Biochemist: The target is a DUF2132 domain-containing protein, and the binder is an antibody Fv.

Target: MHHDPLHGVKLAEILTLLEKTLGWKTMGETLNINCFINHPRLKSSLTFLRKTPWARTKVEILYLKTFHAHHPATKKLVRNLIEQKKNNTPQKAPEADTFNWPNLKNK

Starting design: VH: QVQLVQSGAEVKKPGASVKVSCKASGYDFTYFLNHWVRQAPGQRLEWMGDIVVALGSAGYNQKFKGRVTITRDTSASTAYMELSSLRSEDTAVYYCARLKNFVLSSWGQGTLVTVSS VL: DIVMTQSPLSLPVTPGEPASISCRSRQSLQEDFGVVRLAWYLQKPGQSPQLLIYKASDRASGVPDRFSGSGSGTDFTLKISRVEAEDVGVYYCFQFESAPPTFGGGTKLEIK

Computed backbone of the complex, before any changes:
């Protein structure tokens, strides 16, 4: 197995699965993200996440822990995401429709 | 009303396989994880594995990885757990459960599998 | 695997008296986003487990307020303020924070 659970998964797919599974309110309260609480919409939430690396990282961690908790790569991915968020300076957002873990891909 | 209905009790010989079904109703089966937990007589509950129904991706407790297979049929709103190479110590009640809001909130009624000569 | 250890293993209680059940994890349960994925279940004789407490302290729908949960890190407690006859059964703690999810060994609550 050379692929991780985030490889090739679009941010829109992540957000849709999370919303369907948890609902906007649970997501917003869990992640402390106001746009999921105040009049949440898929399009506006995607726009926000694409521009907001710390929020996107929270969503990706939640996705991994919700849907891929048992996957061999998940523990390391979550740790890397947590370290990236802790030490993050403003960076250009990842590609809008494709999530790739920069240092975890096996190309 | 959320409901998980499992297939009936099974009696098997050592070396055989068993496949337990778990039919979901009262919720959108596709968007929730389906989990499997067993309980041998007088023993604690033991997590076996799960499946992310939307993705078809299953994960297993390493104790069972070589013998357990979890699948689903989304059109039938049904998950399946198959345990192969049965041993007498596999005699247990097998439960399916739905994960919602980070907990196993709804459980099937259980399926007794008895493995004996 | 995170080992979950419960105490006591058997808990005989006089009706109307309080009960307290401990659950300890070998490793700290990380609080992702301030949420601890620690639950308590009651399995009454001959029944499937039923959810009592989730997120360490939140009561599930329909669970009487005499049940309460608390704790963080490695130490978690379930309390019953006044035990009733219908509370008989085996209580399990369950962590879903780290794969694989694991249950405690159980605490059998009995009426003496």
């Amino acid at each position: 197995m050379h692929h991780d659970p985030l490889h090739g998964v679009k941010l829109a797919e992540i957000l849709t699965l999370l919303e369907k599974t948890l609902g906007w309110k649970t997501m917003g309260e869990t992640l402390n993200i106001n746009c999921f609480i105040n009049h949440p919409r898929l399009k506006s939430s995607l726009t926000f996440l694409r521009k907001t690396p710390w929020a996107r990282t929270k969503v990706e961690i939640l996705y991994l822990k919700t849907f891929h908790a048992h996957h061999p790569a998940t523990k390391k991915l979550v740790r890397n995401l947590i370290e990236q968020k802790k030490n993050n300076t403003p960076q250009k957002a990842p590609e809008a429709d494709t999530f790739n873990w920069p240092n975890l891909k096996n190309k | 009303q959320v409901q998980l209905v499992q297939s009936g009790a099974e009696v098997k010989k050592p070396g055989a396989s068993v496949k337990v079904s778990c039919k979901a109703s009262g919720y959108d089966f596709t968007y929730f994880l389906n989990h499997w937990v067993r309980q041998a007589p007088g023993q604690r509950l033991e997590w076996m594995g799960d499946i992310v129904v939307a993705l078809g991706s299953a994960g297993y407790n390493q104790k069972f990885k070589g013998r357990v297979t979890i699948t689903r049929d989304t059109s039938a709103s049904t998950a399946y757990m198959e345990l192969s190479s049965l041993r007498s110590e596999d005699t247990a009640v097998y439960y399916c459960a739905r994960l919602k809001n980070f907990v196993l909130s709804s459980w099937g009624q259980g399926t007794l599998v008895t493995v004996s000569s | 695997d995170i080992v979950m250890t419960q105490s006591p293993l058997s808990l005989p209680v006089t009706p109307g008296e309080p009960a307290s059940i401990s659950c300890r994890s070998r490793q700290s349960l990380q609080e992702d986003f301030g949420v601890v994925r620690l639950a308590w279940y009651l399995q009454k004789p001959g029944q499937s487990p039923q959810l009592l407490i989730y997120k360490a302290s939140d009561r599930a729908s329909g669970v009487p307020d005499r049940f309460s949960g608390s704790g963080s890190g490695t130490d978690f407690t379930l309390k019953i303020s006044r035990v009733e006859a219908e509370d008989v059964g085996v209580y399990y703690c369950f962590q879903f924070e780290s794969a694989p999810p694991t249950f405690g060994g159980g605490t059998k609550l009995e009426i003496k």

Where is the site?

Structural biologist: On a largely helical surface and an adjoining loop. Every structure and outcome here is computed, with no experiment behind it. Binder residues carry HC or LC, for heavy or light chain, and the rest are the target's. Numbering is sequential along each chain. Each step is compared with the parent, the best design so far.

Biochemist: Would LC F33W be worth keeping?

Structural biologist: No, predicted binding declines. LC Phe33, in CDR-L1, nestles against Thr30, Leu31, Lys58, Ile61 and Leu62. Tryptophan yields no reliable pose, so I can only guess that it is too bulky.

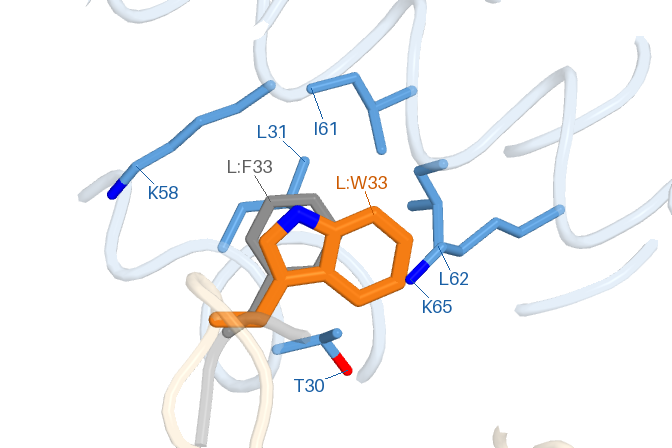
LC F33W near Thr30, Leu31 and Leu62, with the old side chain gray, the new orange and target residues blue. Here and below, any dashes link polar atoms that lie close in one sampled model; the text follows the consensus of the predictions, so the two can differ.

Biochemist: How does HC Y31D bind compared with the parent?

Structural biologist: More weakly, by prediction. HC Tyr31, in CDR-H1, lies against Lys20 and makes a backbone hydrogen bond to Thr21. The aspartate variant cannot be placed with confidence; losing the ring's packing may be why.

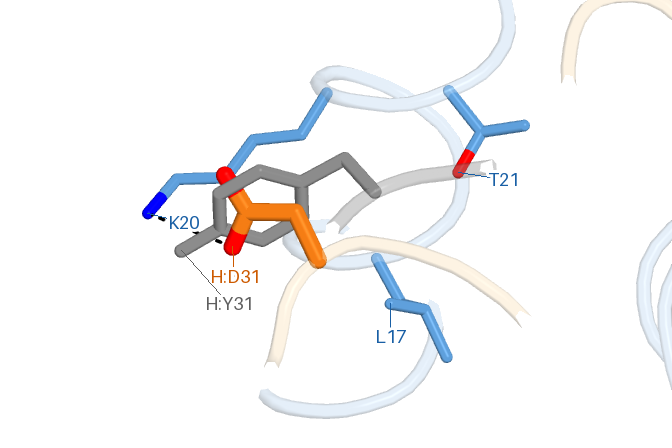
HC Y31D beside target Leu17, Lys20 and Thr21.

Biochemist: Is LC F33R better, worse or equivalent?

Structural biologist: Equivalent in the model, so the parent stays. Arginine gives up the ring's contacts and only grazes Glu29. But the pose shifts: HC Asn101 gains a backbone hydrogen bond with Thr21, HC Phe102 meets Thr26, and LC Val35 meets Glu29. These may compensate.

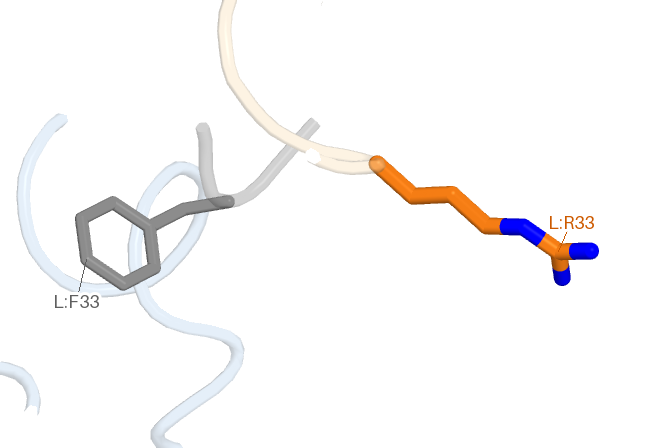
LC F33R, with the old binder laid onto the new pose.

Biochemist: Does LC V35I + LC A99L give better affinity?

Structural biologist: Yes, better predicted affinity, making this the parent. In CDR-L1, LC Ile35 rests on Thr30, which valine hardly reaches. In CDR-L3, LC Leu99 covers Ala69 as well as alanine's partner, His70. Larger aliphatic groups probably fill spare room, though neither mutation can be credited alone.

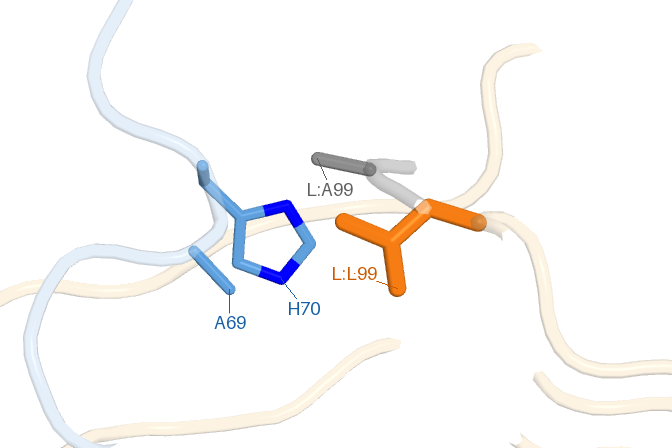
LC A99L beside target Ala69 and His70.

Biochemist: Before I order HC Y31R + HC F32E, does it hurt binding?

Structural biologist: Yes, binding is expected to suffer. Arginine forms a salt bridge with Glu19 and hydrogen bonds to the Glu19 and Lys20 backbone, but lacks the Leu17 contact tyrosine makes in this parent. Glutamate loses HC Phe32's packing against Thr21. The pose shifts, taking LC Phe33 off Thr30 and bringing LC Arg37 near the like-charged Lys65. The new polar bonds apparently cannot repay all that.

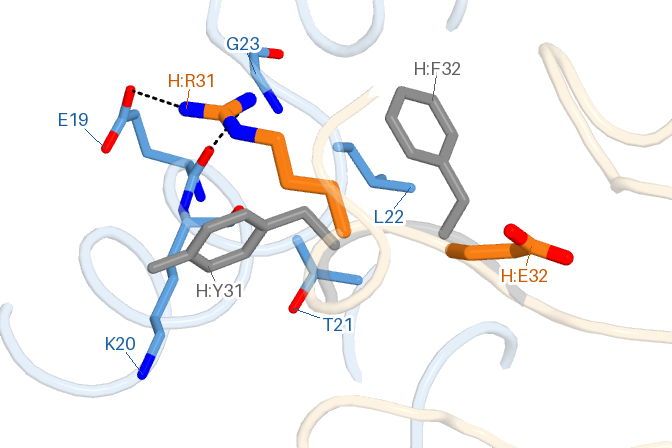
HC Y31R + HC F32E near target Glu19, Lys20 and Thr21.

Biochemist: If LC D32W were adopted, would it be worth keeping?

Structural biologist: Yes, modelled binding improves, and it carries forward. This CDR-L1 aspartate touches Lys65 and forms a salt bridge with it; tryptophan keeps only the packing. A broad ring against lysine's hydrocarbon stem may be worth more than a charge pair competing with water.

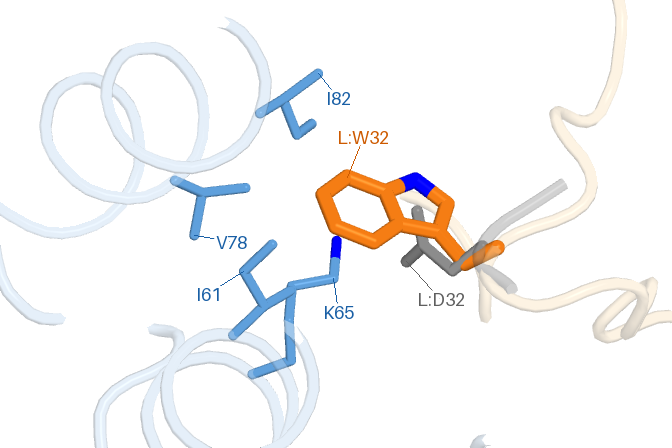
LC D32W near target Ile61, Lys65 and Ile82.

Biochemist: Describe how HC F32L + HC V52A + LC L99N compares.

Structural biologist: It is predicted to bind much like the parent, which stays. HC Leu32 loses an already faint Thr21 contact, and HC Ala52, in CDR-H2, still meets Phe67. LC Asn99 drops Ala69 but hydrogen bonds to His70. In the shifted pose, HC Leu55 and HC Ser57 engage Phe67, while HC Tyr31 loses its bond to Thr21. Gains and losses seem to cancel.

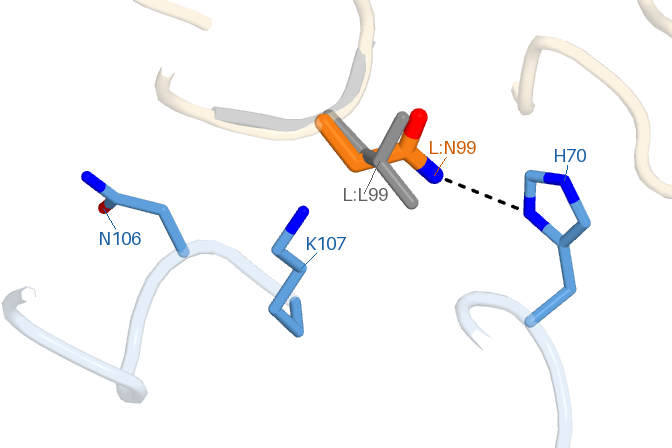
LC L99N near target His70, Asn106 and Lys107.

Biochemist: Evaluate HC L33N: better, worse or equivalent?

Structural biologist: A far worse binder, as computed. This CDR-H1 leucine only brushes Thr66, whereas asparagine contacts Phe67 and hydrogen bonds to its backbone. Yet the pose moves, and HC Asn101 in CDR-H3 loses its hydrogen bond to Thr26. The local gain may come at the expense of the wider fit.

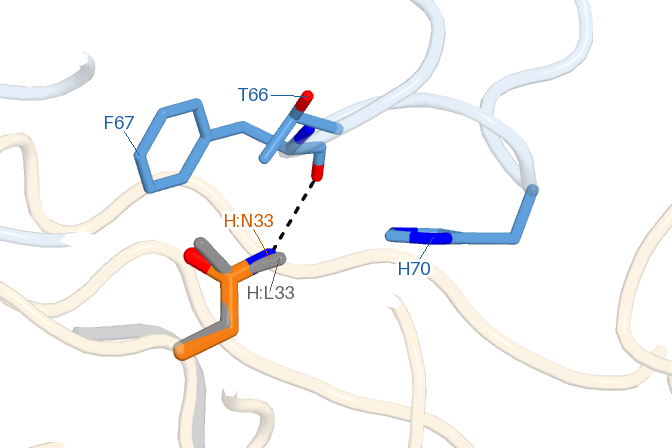
HC L33N near target Thr66, Phe67 and His70.

Biochemist: Does LC L99K improve on the parent's affinity?

Structural biologist: No, predicted affinity is far poorer. Lysine keeps leucine's Ala69 and His70 contacts and adds a hydrogen bond to His70, while LC Phe33 gains target Trp101. The contacts don't explain the drop; partly burying a charge might.

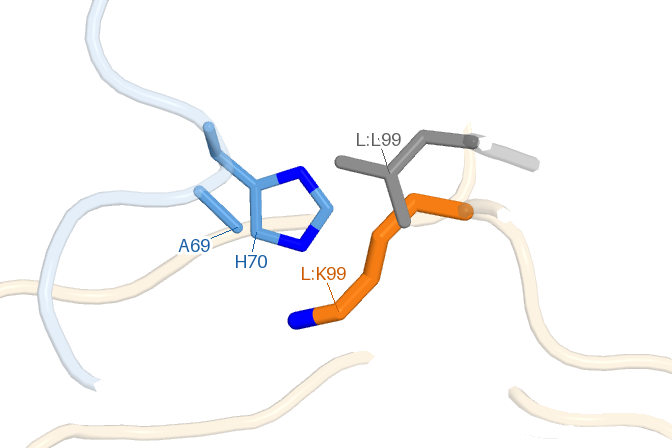
LC L99K beside target Ala69 and His70.

Biochemist: Before LC F33Y goes on the order sheet, does it hurt?

Structural biologist: Yes, modelled binding suffers badly. Tyrosine retains Thr30, Leu31 and Lys58 but loses Ile61 as the pose shifts. Its hydroxyl is probably hard to accommodate in this largely nonpolar patch.

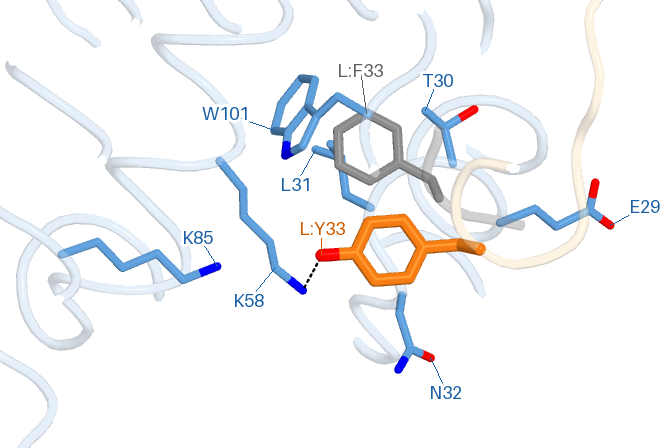
LC F33Y near target Thr30, Leu31 and Lys58.

Biochemist: Would HC G59R be worth adopting?

Structural biologist: No, predicted binding falls sharply. HC Gly59, in CDR-H2, just reaches His70, and the arginine variant has no dependable pose. There may be no room for a long, charged side chain.

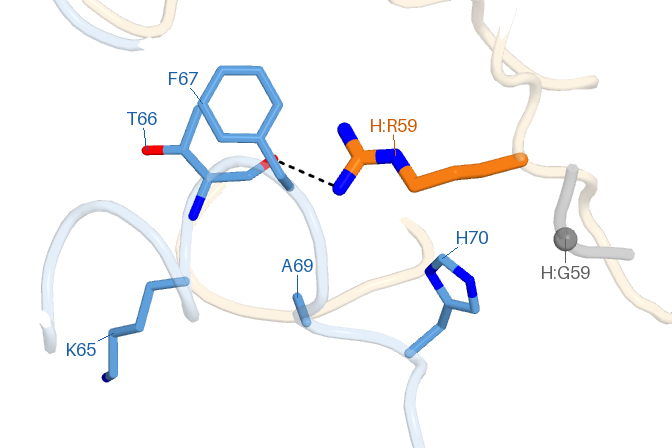
HC G59R near target Phe67, Ala69 and His70.

Biochemist: How does LC I35L compare with the parent?

Structural biologist: It is expected to bind about equally, so isoleucine stays. Both isomers lean on Thr30, suggesting that the exact branching matters little.

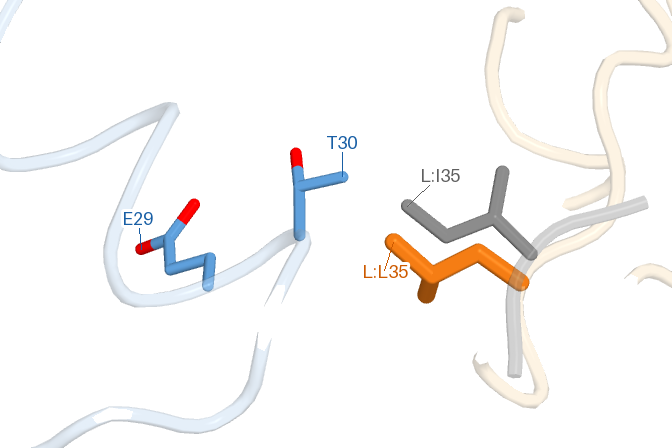
LC I35L beside target Glu29 and Thr30.

Biochemist: And LC F33Q: better, worse or equivalent?

Structural biologist: Far worse, by prediction. Glutamine merely skims Thr30, Leu31 and Lys58 and loses Ile61. The pose shifts and HC Phe32 picks up Thr21, apparently too little to replace the ring's packing.

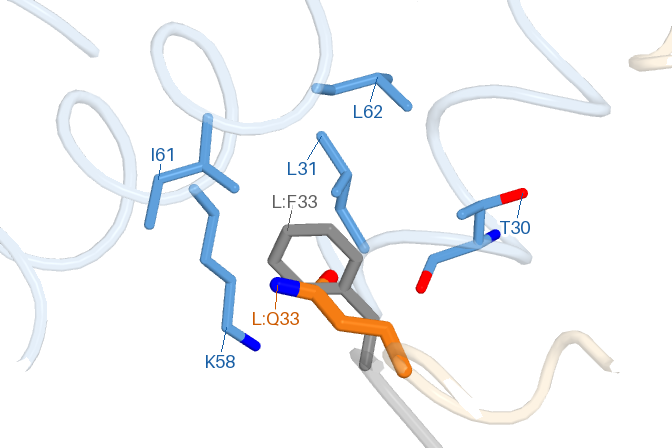
LC F33Q near target Thr30, Leu31, Lys58 and Ile61.

Biochemist: Does HC Y31Q give better affinity?

Structural biologist: No, computed affinity is much poorer. Tyrosine spans Leu17 and Lys20, and glutamine gives no trustworthy pose. A flexible amide is presumably a poor substitute for that flat surface.

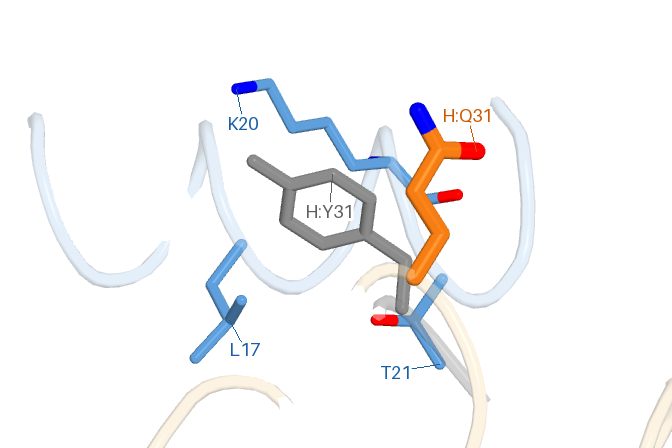
HC Y31Q beside target Leu17, Lys20 and Thr21.

Biochemist: If I order HC Y31D on the present parent, does it hurt?

Structural biologist: Yes, predicted binding suffers greatly. Aspartate keeps the Lys20 contact and the backbone hydrogen bond to Thr21, but misses Leu17. That suggests the backbone bond is insufficient without tyrosine's nonpolar reach.

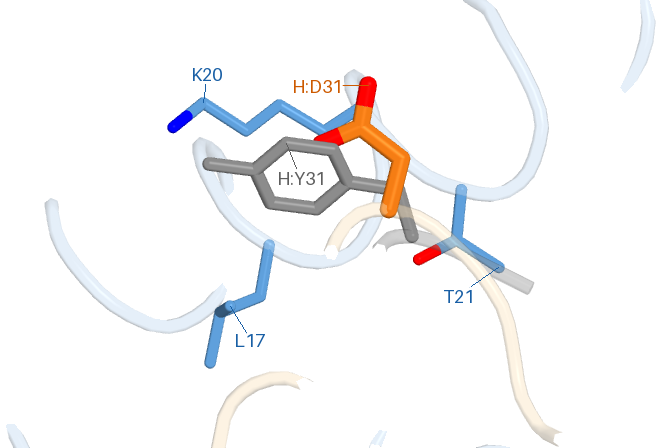
HC Y31D beside target Leu17, Lys20 and Thr21.

Biochemist: Would LC E31D be worth keeping?

Structural biologist: Yes, binding improves in the model, and this becomes the parent. Neither acid at this CDR-L1 position holds a lasting target contact, but neighbouring LC Trp32 trades Lys65 for Lys58. The effect may be indirect, through how the loop sits.

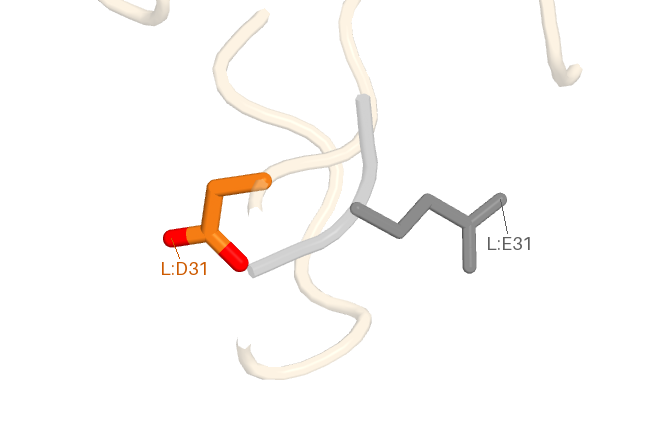
LC E31D, with no target residue close enough to draw.

Biochemist: Describe how HC A54V + HC L55F + LC S98D binds.

Structural biologist: More tightly than the parent, by prediction, so all three carry forward. In CDR-H2, HC Val54 presses on Leu17, which alanine scarcely meets. HC Phe55 lies against Leu17, Phe67 and His68, where leucine only grazes the latter two. HC Phe32 also gains Thr21, while LC 98, in CDR-L3, has no stable contact before or after. Fuller hydrophobic packing is the likely reason, though no mutation is isolated.

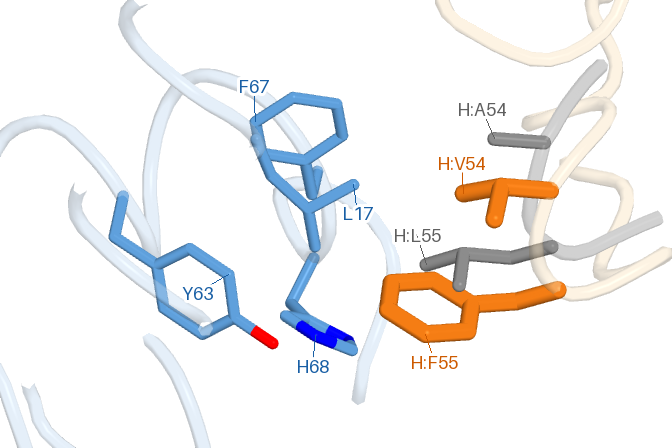
HC A54V + HC L55F near target Leu17, Tyr63, Phe67 and His68.

Biochemist: Evaluate LC F33D: better, worse or equivalent?

Structural biologist: A worse binder, as modelled. Of phenylalanine's contacts, aspartate keeps only a trace of Thr30. LC Trp32 leaves Lys85 and picks up Leu31, Leu62 and Lys65, perhaps partly covering a patch ill suited to a small acid.

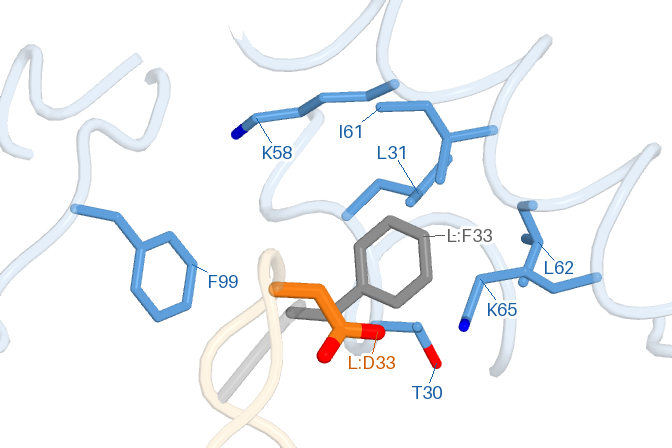
LC F33D near target Thr30, Leu31, Leu62 and Lys65.

Biochemist: Which design is best overall?

Structural biologist: The one carrying HC A54V + HC L55F + LC E31D + LC D32W + LC V35I + LC S98D + LC A99L. It is predicted to bind far better than the start, with a confidently modelled interface.

Its sequence: VH: QVQLVQSGAEVKKPGASVKVSCKASGYDFTYFLNHWVRQAPGQRLEWMGDIVVVFGSAGYNQKFKGRVTITRDTSASTAYMELSSLRSEDTAVYYCARLKNFVLSSWGQGTLVTVSS VL: DIVMTQSPLSLPVTPGEPASISCRSRQSLQDWFGIVRLAWYLQKPGQSPQLLIYKASDRASGVPDRFSGSGSGTDFTLKISRVEAEDVGVYYCFQFEDLPPTFGGGTKLEIK

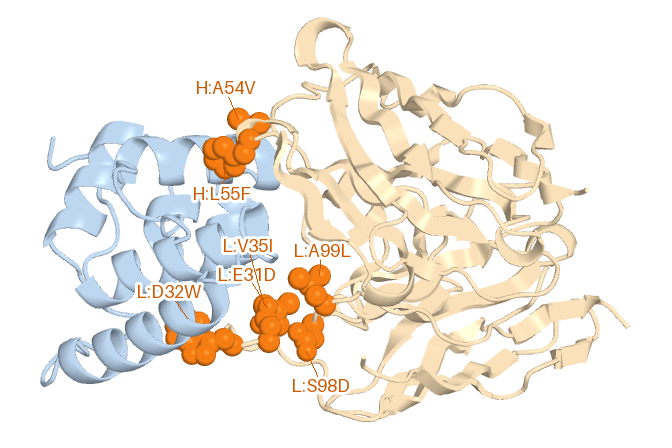
The final complex, target pale blue and binder pale orange, with side chains that differ from the start as orange spheres.

Biochemist: So what does this target want from a binder?

Structural biologist: The predictions favor aromatic and aliphatic packing. They prefer phenylalanine at LC 33, against Thr30, Leu31, Lys58, Ile61 and Leu62, and tyrosine at HC 31, across Leu17 and Lys20. Tryptophan at LC 32 beats a salt-bridging aspartate and, in the best design, reaches Lys58, Ile61, Ile82 and Lys85. Beside it, LC 31 does better as aspartate than glutamate.

Larger nonpolar residues are also favored, in combination, where contact is loose: LC Ile35 on Thr30, where leucine does as well, LC Leu99 on Ala69 and His70, and HC Val54 and HC Phe55 around Leu17 and Phe67. HC Asn101 and HC Phe102 add packing from CDR-H3, though alternatives there are untested.

The predictions discourage polar replacements for HC Tyr31, asparagine at HC 33, arginine at HC 59 and lysine at LC 99. They also discourage replacing LC Phe33, even with another aromatic; only arginine breaks even, in a shifted pose. On this surface, an extra hydrogen bond or salt bridge is no assurance of better predicted binding.